# Side-chain swaps in a minibinder against ERCC-1

The target was the DNA excision repair protein ERCC-1: MGDGAVSTQRGNPVLKFVRNVPWEFGDVLPDYVLGQSTCALFLSLRYHNLHPDYIHGRLQSLGKSFALRVLLVQVDVKDPQQALKELAKMCILADCTLVLAWSSEEAGRYLETYKAYEQKPADLLMEKLEQDFVARARRLFDVLHEPFLKVPR

The starting design was an 89-residue helical minibinder: SQEIRERGFELLEEINEDLNELEELVRQLRKAKREGDQEKIDEVYDQLGVTFDDLIQTIEDYIELMGGQIARDLLVAVIQVFTFLFQNR

Folding the sequences together gives this model.
């Protein structure tokens, strides 16, 4: 399988944010091939809510065909908690890595990160992703916390 | 009301403490993995489990009291951190 995107991903806005790595459309089983043994499936939560069985079928068809299988979920609904708990359980059972993005731009950057780290030690990629995920959580907390620090009692 | 704001601040301080602990544990985990110290790795994952439960519960309590999309985004971001850490154990 070569690097690229499956033809059914044509029209996904995520692709316009994949700018710093070469890619092409192809006939591949996953939505994205990110390396010799790394792939991703893309799932919008809006689509998942409309078609809840879709991702089950995709994960089943994908099986263990790649060593690293990513489920890239775009969080594009207001109340994602239940769906994300369900998807996290599904990923644990399928031995599939769950990655969340809050925009098409962020999703595209994750695809670039996985591709850019293809030829690097796995520990380096894991460390980068850990740092990025923790930093996002801290940043969101800081936005919540700062107004309380500045409001007089 | 002022009472609600005071309780919200208390919950945010608890969340801050748990986030500080999470950040420290991630640092310890990276060091232990680099050194191949499996005993320390196991200890950190035990502590991560406790921190995860506490952090999620406190954020959920904050959301119930204060609401807001940023708090919901924080909950989701924290779920991602812990899911990723445990999947890569």
């Amino acid at each position: 399988m070569g690097d690229g995107a499956v033809s059914t991903q044509r029209g996904n806005p995520v692709l316009k944010f994949v700018r710093n790595v070469p890619w092409e459309f192809g006939d591949v089983l996953p939505d994205y091939v990110l390396g010799q043994s790394t792939c991703a499936l893309f799932l919008s939560l809006r689509y998942h809510n409309l078609h809840p069985d879709y991702i089950h079928g995709r994960l089943q068809s994908l099986g263990k065909s790649f060593a690293l299988r990513v489920l890239l979920v775009q969080v594009d609904v207001k109340d994602p908690q239940q769906a994300l708990k369900e998807l996290a359980k599904m990923c644990i059972l399928a031995d599939c890595t769950l990655v969340l993005a809050w925009s098409s731009e962020e999703a595209g950057r994750y695809l670039e990160t996985y591709k850019a780290y293809e030829q690097k030690p796995a520990d380096l990629l894991m460390e980068k992703l850990e740092q990025d995920f923790v930093a996002r959580a801290r940043r969101l907390f800081d936005v919540l916390h700062e107004p309380f620090l500045k409001v007089p009692r | 009301s002022q009472e609600i704001r005071e309780r919200g601040f208390e919950l945010l301080e608890e969340i801050n403490e748990d986030l500080n602990e999470l950040e420290e544990l991630v640092r310890q985990l990276r060091k232990a993995k680099r050194e191949g110290d499996q005993e320390k790795i196991d200890e950190v994952y035990d502590q991560l489990g406790v921190t995860f439960d506490d952090l999620i519960q406190t954020i959920e309590d904050y959301i119930e009291l204060m609401g807001g999309q940023i708090a919901r985004d924080l909950l989701v971001a924290v779920i991602q951190v812990f899911t990723f850490l445990f999947q890569n154990r």

The target site comprised helical residues from P80 to I92, a strand from T97 to L100, nearby loops including W102, and a helical stretch from M126 to F148. All structures and binding effects described here were computed and would need experimental confirmation. Each mutant was compared with the parent sequence, meaning the best design up to that point.

## R5F

Binder R5, in helix 1, lay against target V151. The swap to phenylalanine was predicted to leave the binder about equally potent and was not kept. The ring met target F148 instead, apparently trading one nonpolar contact for another.

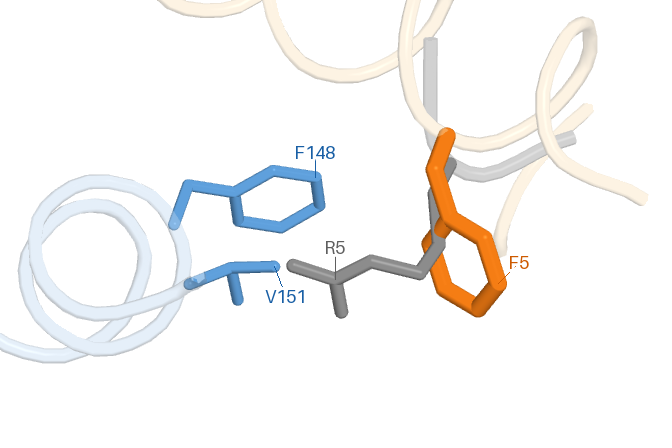
R5F near target F148 and V151, with the old side chain gray, the new one orange and target residues blue. In every panel, a dashed line is a polar contact in that particular model; only those that persist from model to model count as bonds in the text.

## N16K and N20D

Binder N16 and N20 both hydrogen-bonded to target R138, and N16 also touched target F141. Given N16K and N20D, predicted binding rose, and this mutant became the parent sequence. K16 retained only the F141 contact, while D20 formed a salt bridge with R138. Giving the arginine a charged partner plausibly helped, although neither swap was tested alone.

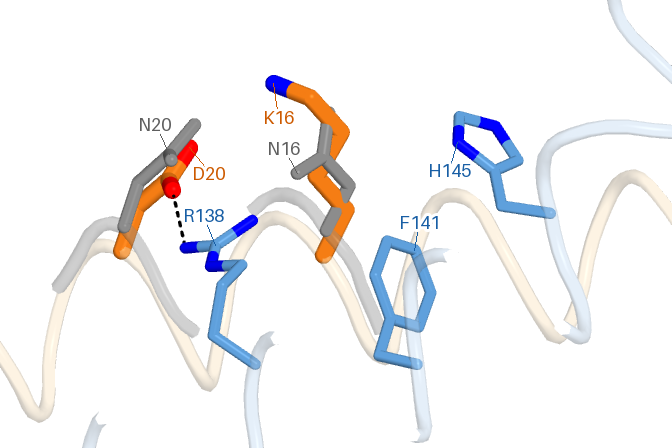
N16K and N20D near target R138, F141 and H145.

## Y62M, V78K and Q80F

Binder Y62 touched target L144, and V78 grazed target A137. Binder Q80 lay against target V99, L100 and F133, hydrogen-bonding to the L100 backbone. Modelling Y62M, V78K and Q80F suggested far poorer binding, and the swaps were discarded. No reliable bound structure emerged, so contacts could not explain the loss.

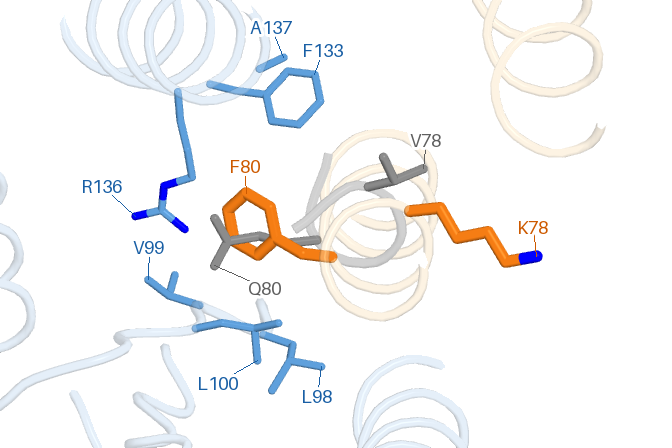
Q80F and V78K near target L98, V99, L100, F133 and A137.

## R5K, E23D and F84Q

In the parent sequence, R5 touched target F148, while E23 touched target V134 and paired with target R138. Binder F84 sat among target T97, M126, L129, E130 and F133. The mutant with R5K, E23D and F84Q was predicted to bind far worse and was rejected. K5 only brushed F148, D23 kept the salt bridge but lost V134, and Q84 retained just L129 and F133. Removing the ring from a largely hydrophobic pocket was a plausible cause, though not an isolated one.

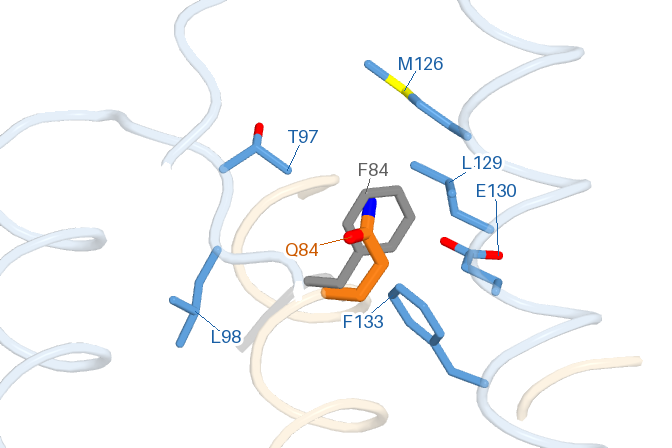
F84Q among target T97, M126, L129, E130 and F133.

## E60L

Binder E60, in helix 2, formed a salt bridge with target K85. Carrying E60L, the modelled complex appeared less stable, so glutamate stayed. Leucine found no lasting partner, and binder I79 also lost touch with K85. The charge pair probably helped secure this edge of the interface.

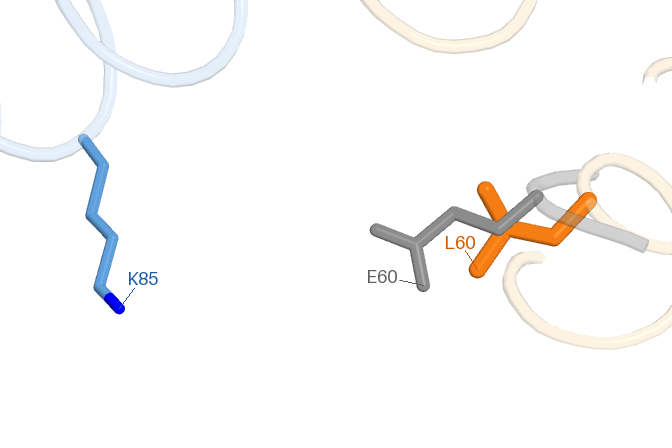
E60L beside target K85.

## I70F

Binder I70, in helix 3, rested against target L140, V143 and L144. I70F was predicted to leave potency about the same and was not adopted. Phenylalanine reached the same residues, suggesting that this hydrophobic patch tolerated a ring without gaining from it.

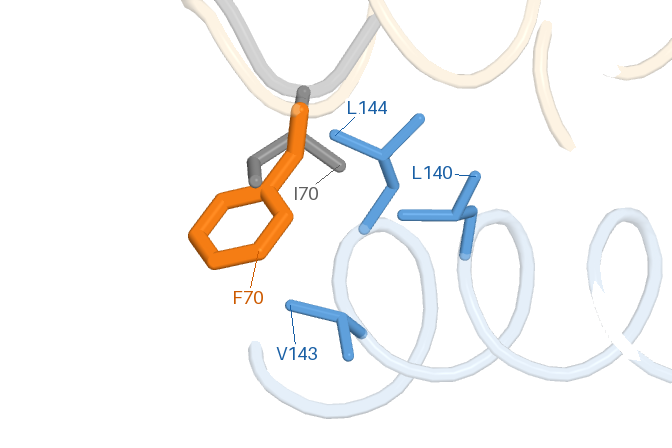
I70F beside target L140, V143 and L144.

## K16W, Q80I and Q87D

Binder K16 touched target F141, and Q80 bonded to the target L100 backbone. Binder Q87 touched target I92 and hydrogen-bonded to the backbone of target C91 and C96. Given K16W, Q80I and Q87D, predicted binding dropped sharply, and the parent sequence stood. The mutant could not be placed reliably on the target. Neither isoleucine nor aspartate can donate side-chain hydrogen bonds as glutamine does, which may have mattered, but no single swap could be blamed.

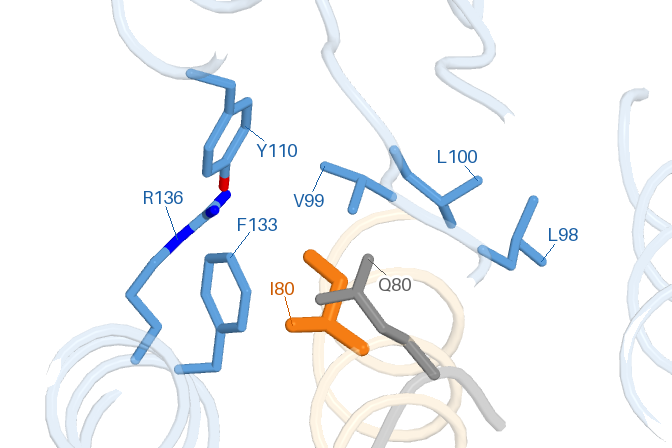
Q80I near target L98, V99, L100, F133 and R136.

## F9H, R30L and Q80M

Binder F9 touched target F148 and R153, R30 paired with target E130, and Q80 bonded to the target strand. Modelling F9H, R30L and Q80M suggested poorer binding, and none was kept. H9 retained only F148, L30 met target E127 and Q131, and binder K33 took over the E130 salt bridge. M80 kept glutamine's neighbours without its backbone hydrogen bond, one possible cost among several.

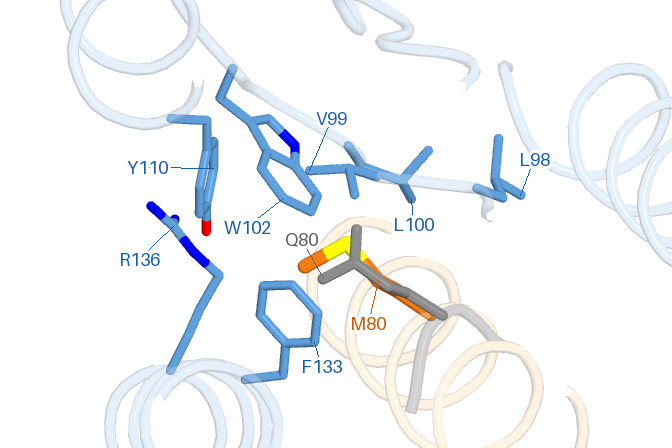
Q80M near target V99, L100, W102 and F133.

## A77I and I79L

Binder A77 lay against target A137, and I79 against target K85. The mutant with A77I and I79L was expected to bind worse and was set aside. L79 still touched K85, while I77 additionally reached target W102, R136 and L140. However, binder I70 and D73 both lost L140, and D73 lost its hydrogen bond to W102. The extra bulk at position 77 may have displaced these neighbours.

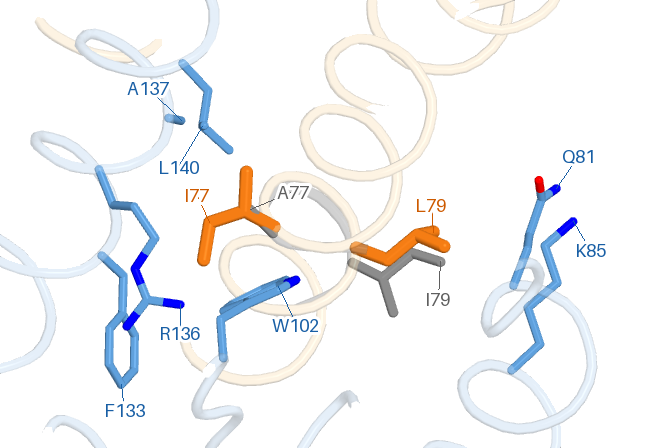
A77I and I79L near target K85, W102, R136, A137 and L140.

## L19Q and V76D

Binder L19 touched target F141, and V76 nestled among target P80, Q81, L84, L100 and W102. Carrying L19Q and V76D, the modelled complex appeared less stable, and both swaps were dropped. Q19 kept F141 and added a hydrogen bond to the target A137 backbone, but D76 retained only L84 and W102. Placing a carboxylate in mostly nonpolar surroundings was probably costly, though L19Q may have contributed.

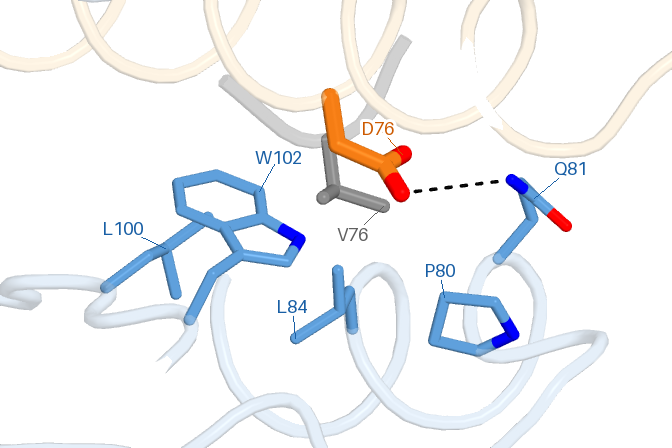
V76D among target P80, Q81, L84, L100 and W102.

## N88F

Binder N88 made only glancing contact with target M126. N88F was predicted to render the binder less potent and was not retained. The ring settled against target T97 and M126, but binder D73, V76 and Q80 lost packing with target W102, P80 and V99, respectively. Accommodating it may have shifted helix 3.

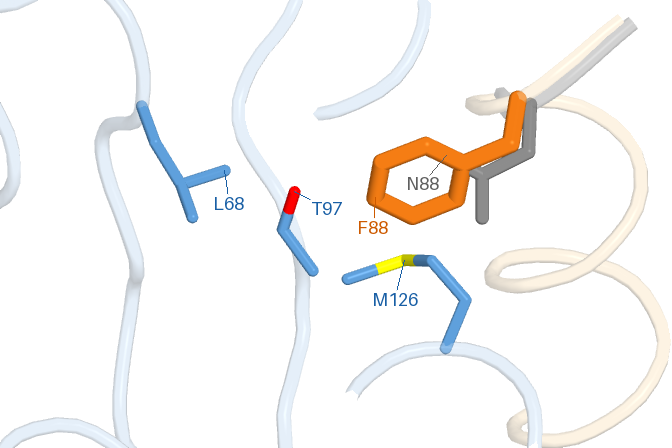
N88F near target L68, T97 and M126.

## V76K

Binder V76 occupied the hollow lined by target P80, Q81, L84, L100 and W102. Given V76K alone, computed binding fell, so valine remained. Lysine reached target V75, P80 and W102 but left the others, and binder D73 lost its hydrogen bond to W102. Together with the aspartate mutant, this suggested a site poorly suited to either charge.

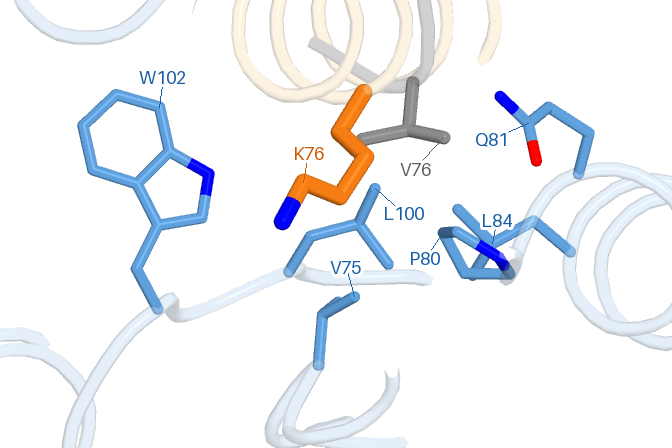
V76K near target V75, P80, L84, L100 and W102.

## R5F, R30S and I70M

Binder R5 touched target F148, R30 paired with target E130, and I70 covered target L140, V143 and L144. Modelling R5F, R30S and I70M suggested better binding, and this mutant became the parent sequence. F5 spanned target F148 and V151, S30 skimmed target E127 and E130, and M70 kept isoleucine's partners. Flexible methionine may have fitted better, but the contacts did not clearly explain the gain, and R5F alone had been neutral in the starting design.

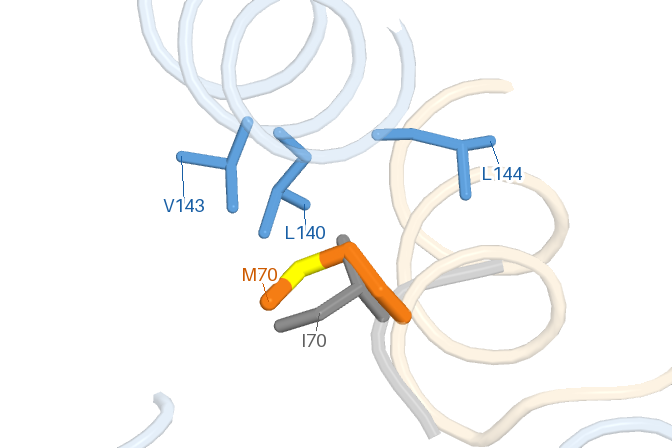
I70M beside target L140, V143 and L144.

## Q80H

Binder Q80 still touched target V99, L100 and F133 and bonded to the L100 backbone. The Q80H mutant was predicted to bind better and became the parent sequence. Histidine kept those neighbours, added target L98, and hydrogen-bonded to the L98 backbone and target R136 instead of L100. Its ring probably combined close packing with polar bonding that phenylalanine, isoleucine and methionine could not supply, although those were tested only alongside other swaps.

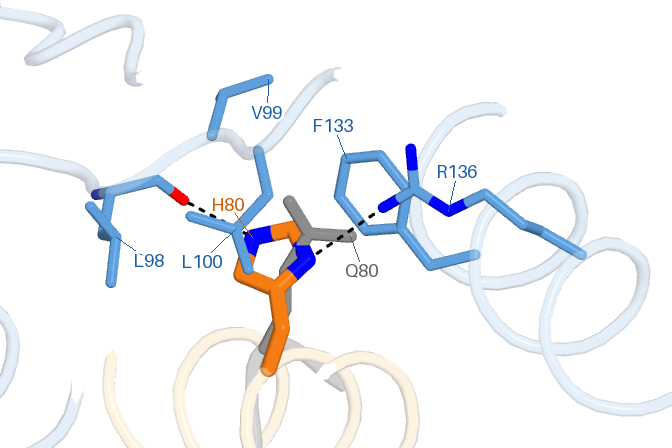
Q80H near target L98, V99, L100, F133 and R136.

## I15V

Binder I15 leaned on target F141. Carrying I15V, the modelled complex appeared about as stable as that of the parent sequence, which was retained. Valine still reached F141, so isoleucine's extra carbon seemed dispensable.

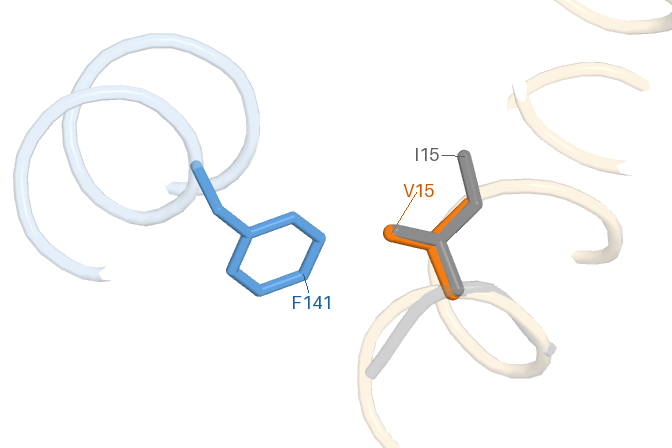
I15V beside target F141.

## L12Q, E23Q and I79R

Binder L12 touched target F141, L144, H145 and F148, E23 touched target V134 and paired with target R138, and I79 grazed target K85. Together, L12Q, E23Q and I79R were predicted to leave potency about unchanged and were not adopted. Q12 lost L144 but hydrogen-bonded to H145, Q23 replaced the salt bridge with a hydrogen bond, and R79 scarcely reached target Q81. The new bonds may have offset the losses.

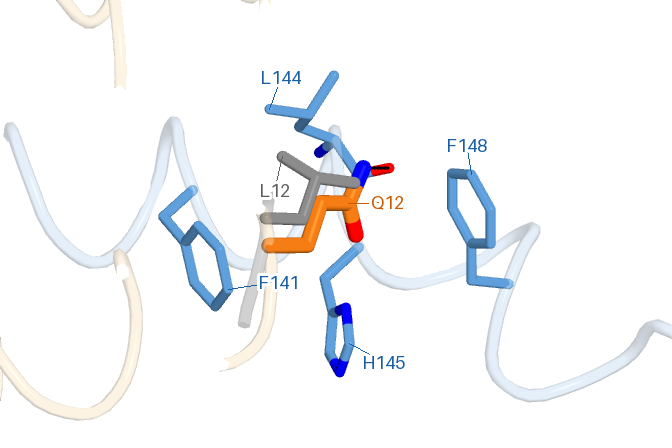
L12Q near target F141, L144, H145 and F148.

## The resulting design and what the predictions favored

The best design carried R5F, N16K, N20D, R30S, I70M and Q80H and was predicted to bind far better than the starting design, with a confidently modelled interface.

Its sequence was: SQEIFERGFELLEEIKEDLDELEELVRQLSKAKREGDQEKIDEVYDQLGVTFDDLIQTIEDYIELMGGQMARDLLVAVIHVFTFLFQNR

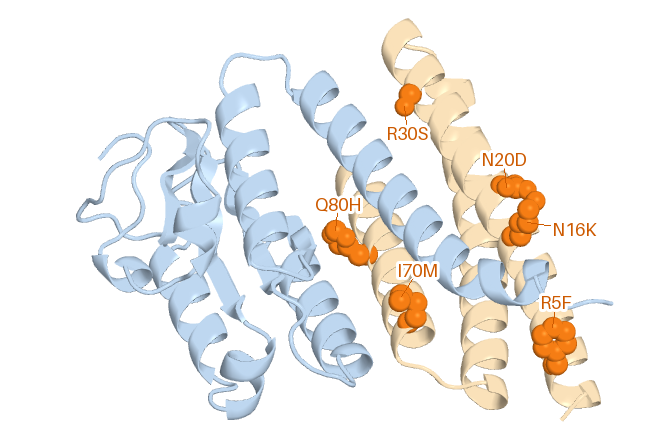
The final complex, with the target pale blue, the binder pale orange and side chains that differ from the start as orange spheres.

On binder helix 3, the predictions favored hydrogen-bonding side chains facing the target backbone around C96 to L100: histidine at 80 and, less certainly, glutamine at 87. They also favored a compact nonpolar residue at 76 and, judging from combined swaps, a small one at 77 and an aromatic one at 84. Position 70 accepted several hydrophobic side chains against target V143 and L144.

On helix 1, the favored design covered target F141 and F148 with largely nonpolar residues at 5, 9, 12, 15 and 19, with some latitude at 5, 12 and 15. Binder D20 and E23 supplied acidic partners for target R138, as E60 on helix 2 did for target K85.

The predictions disfavored charge at binder position 76, loss of the acid at 60, a bulky ring at 88, and every combination that made position 80 nonpolar. Larger side chains that gained local contacts while unseating others along helix 3 accompanied weaker predicted binding.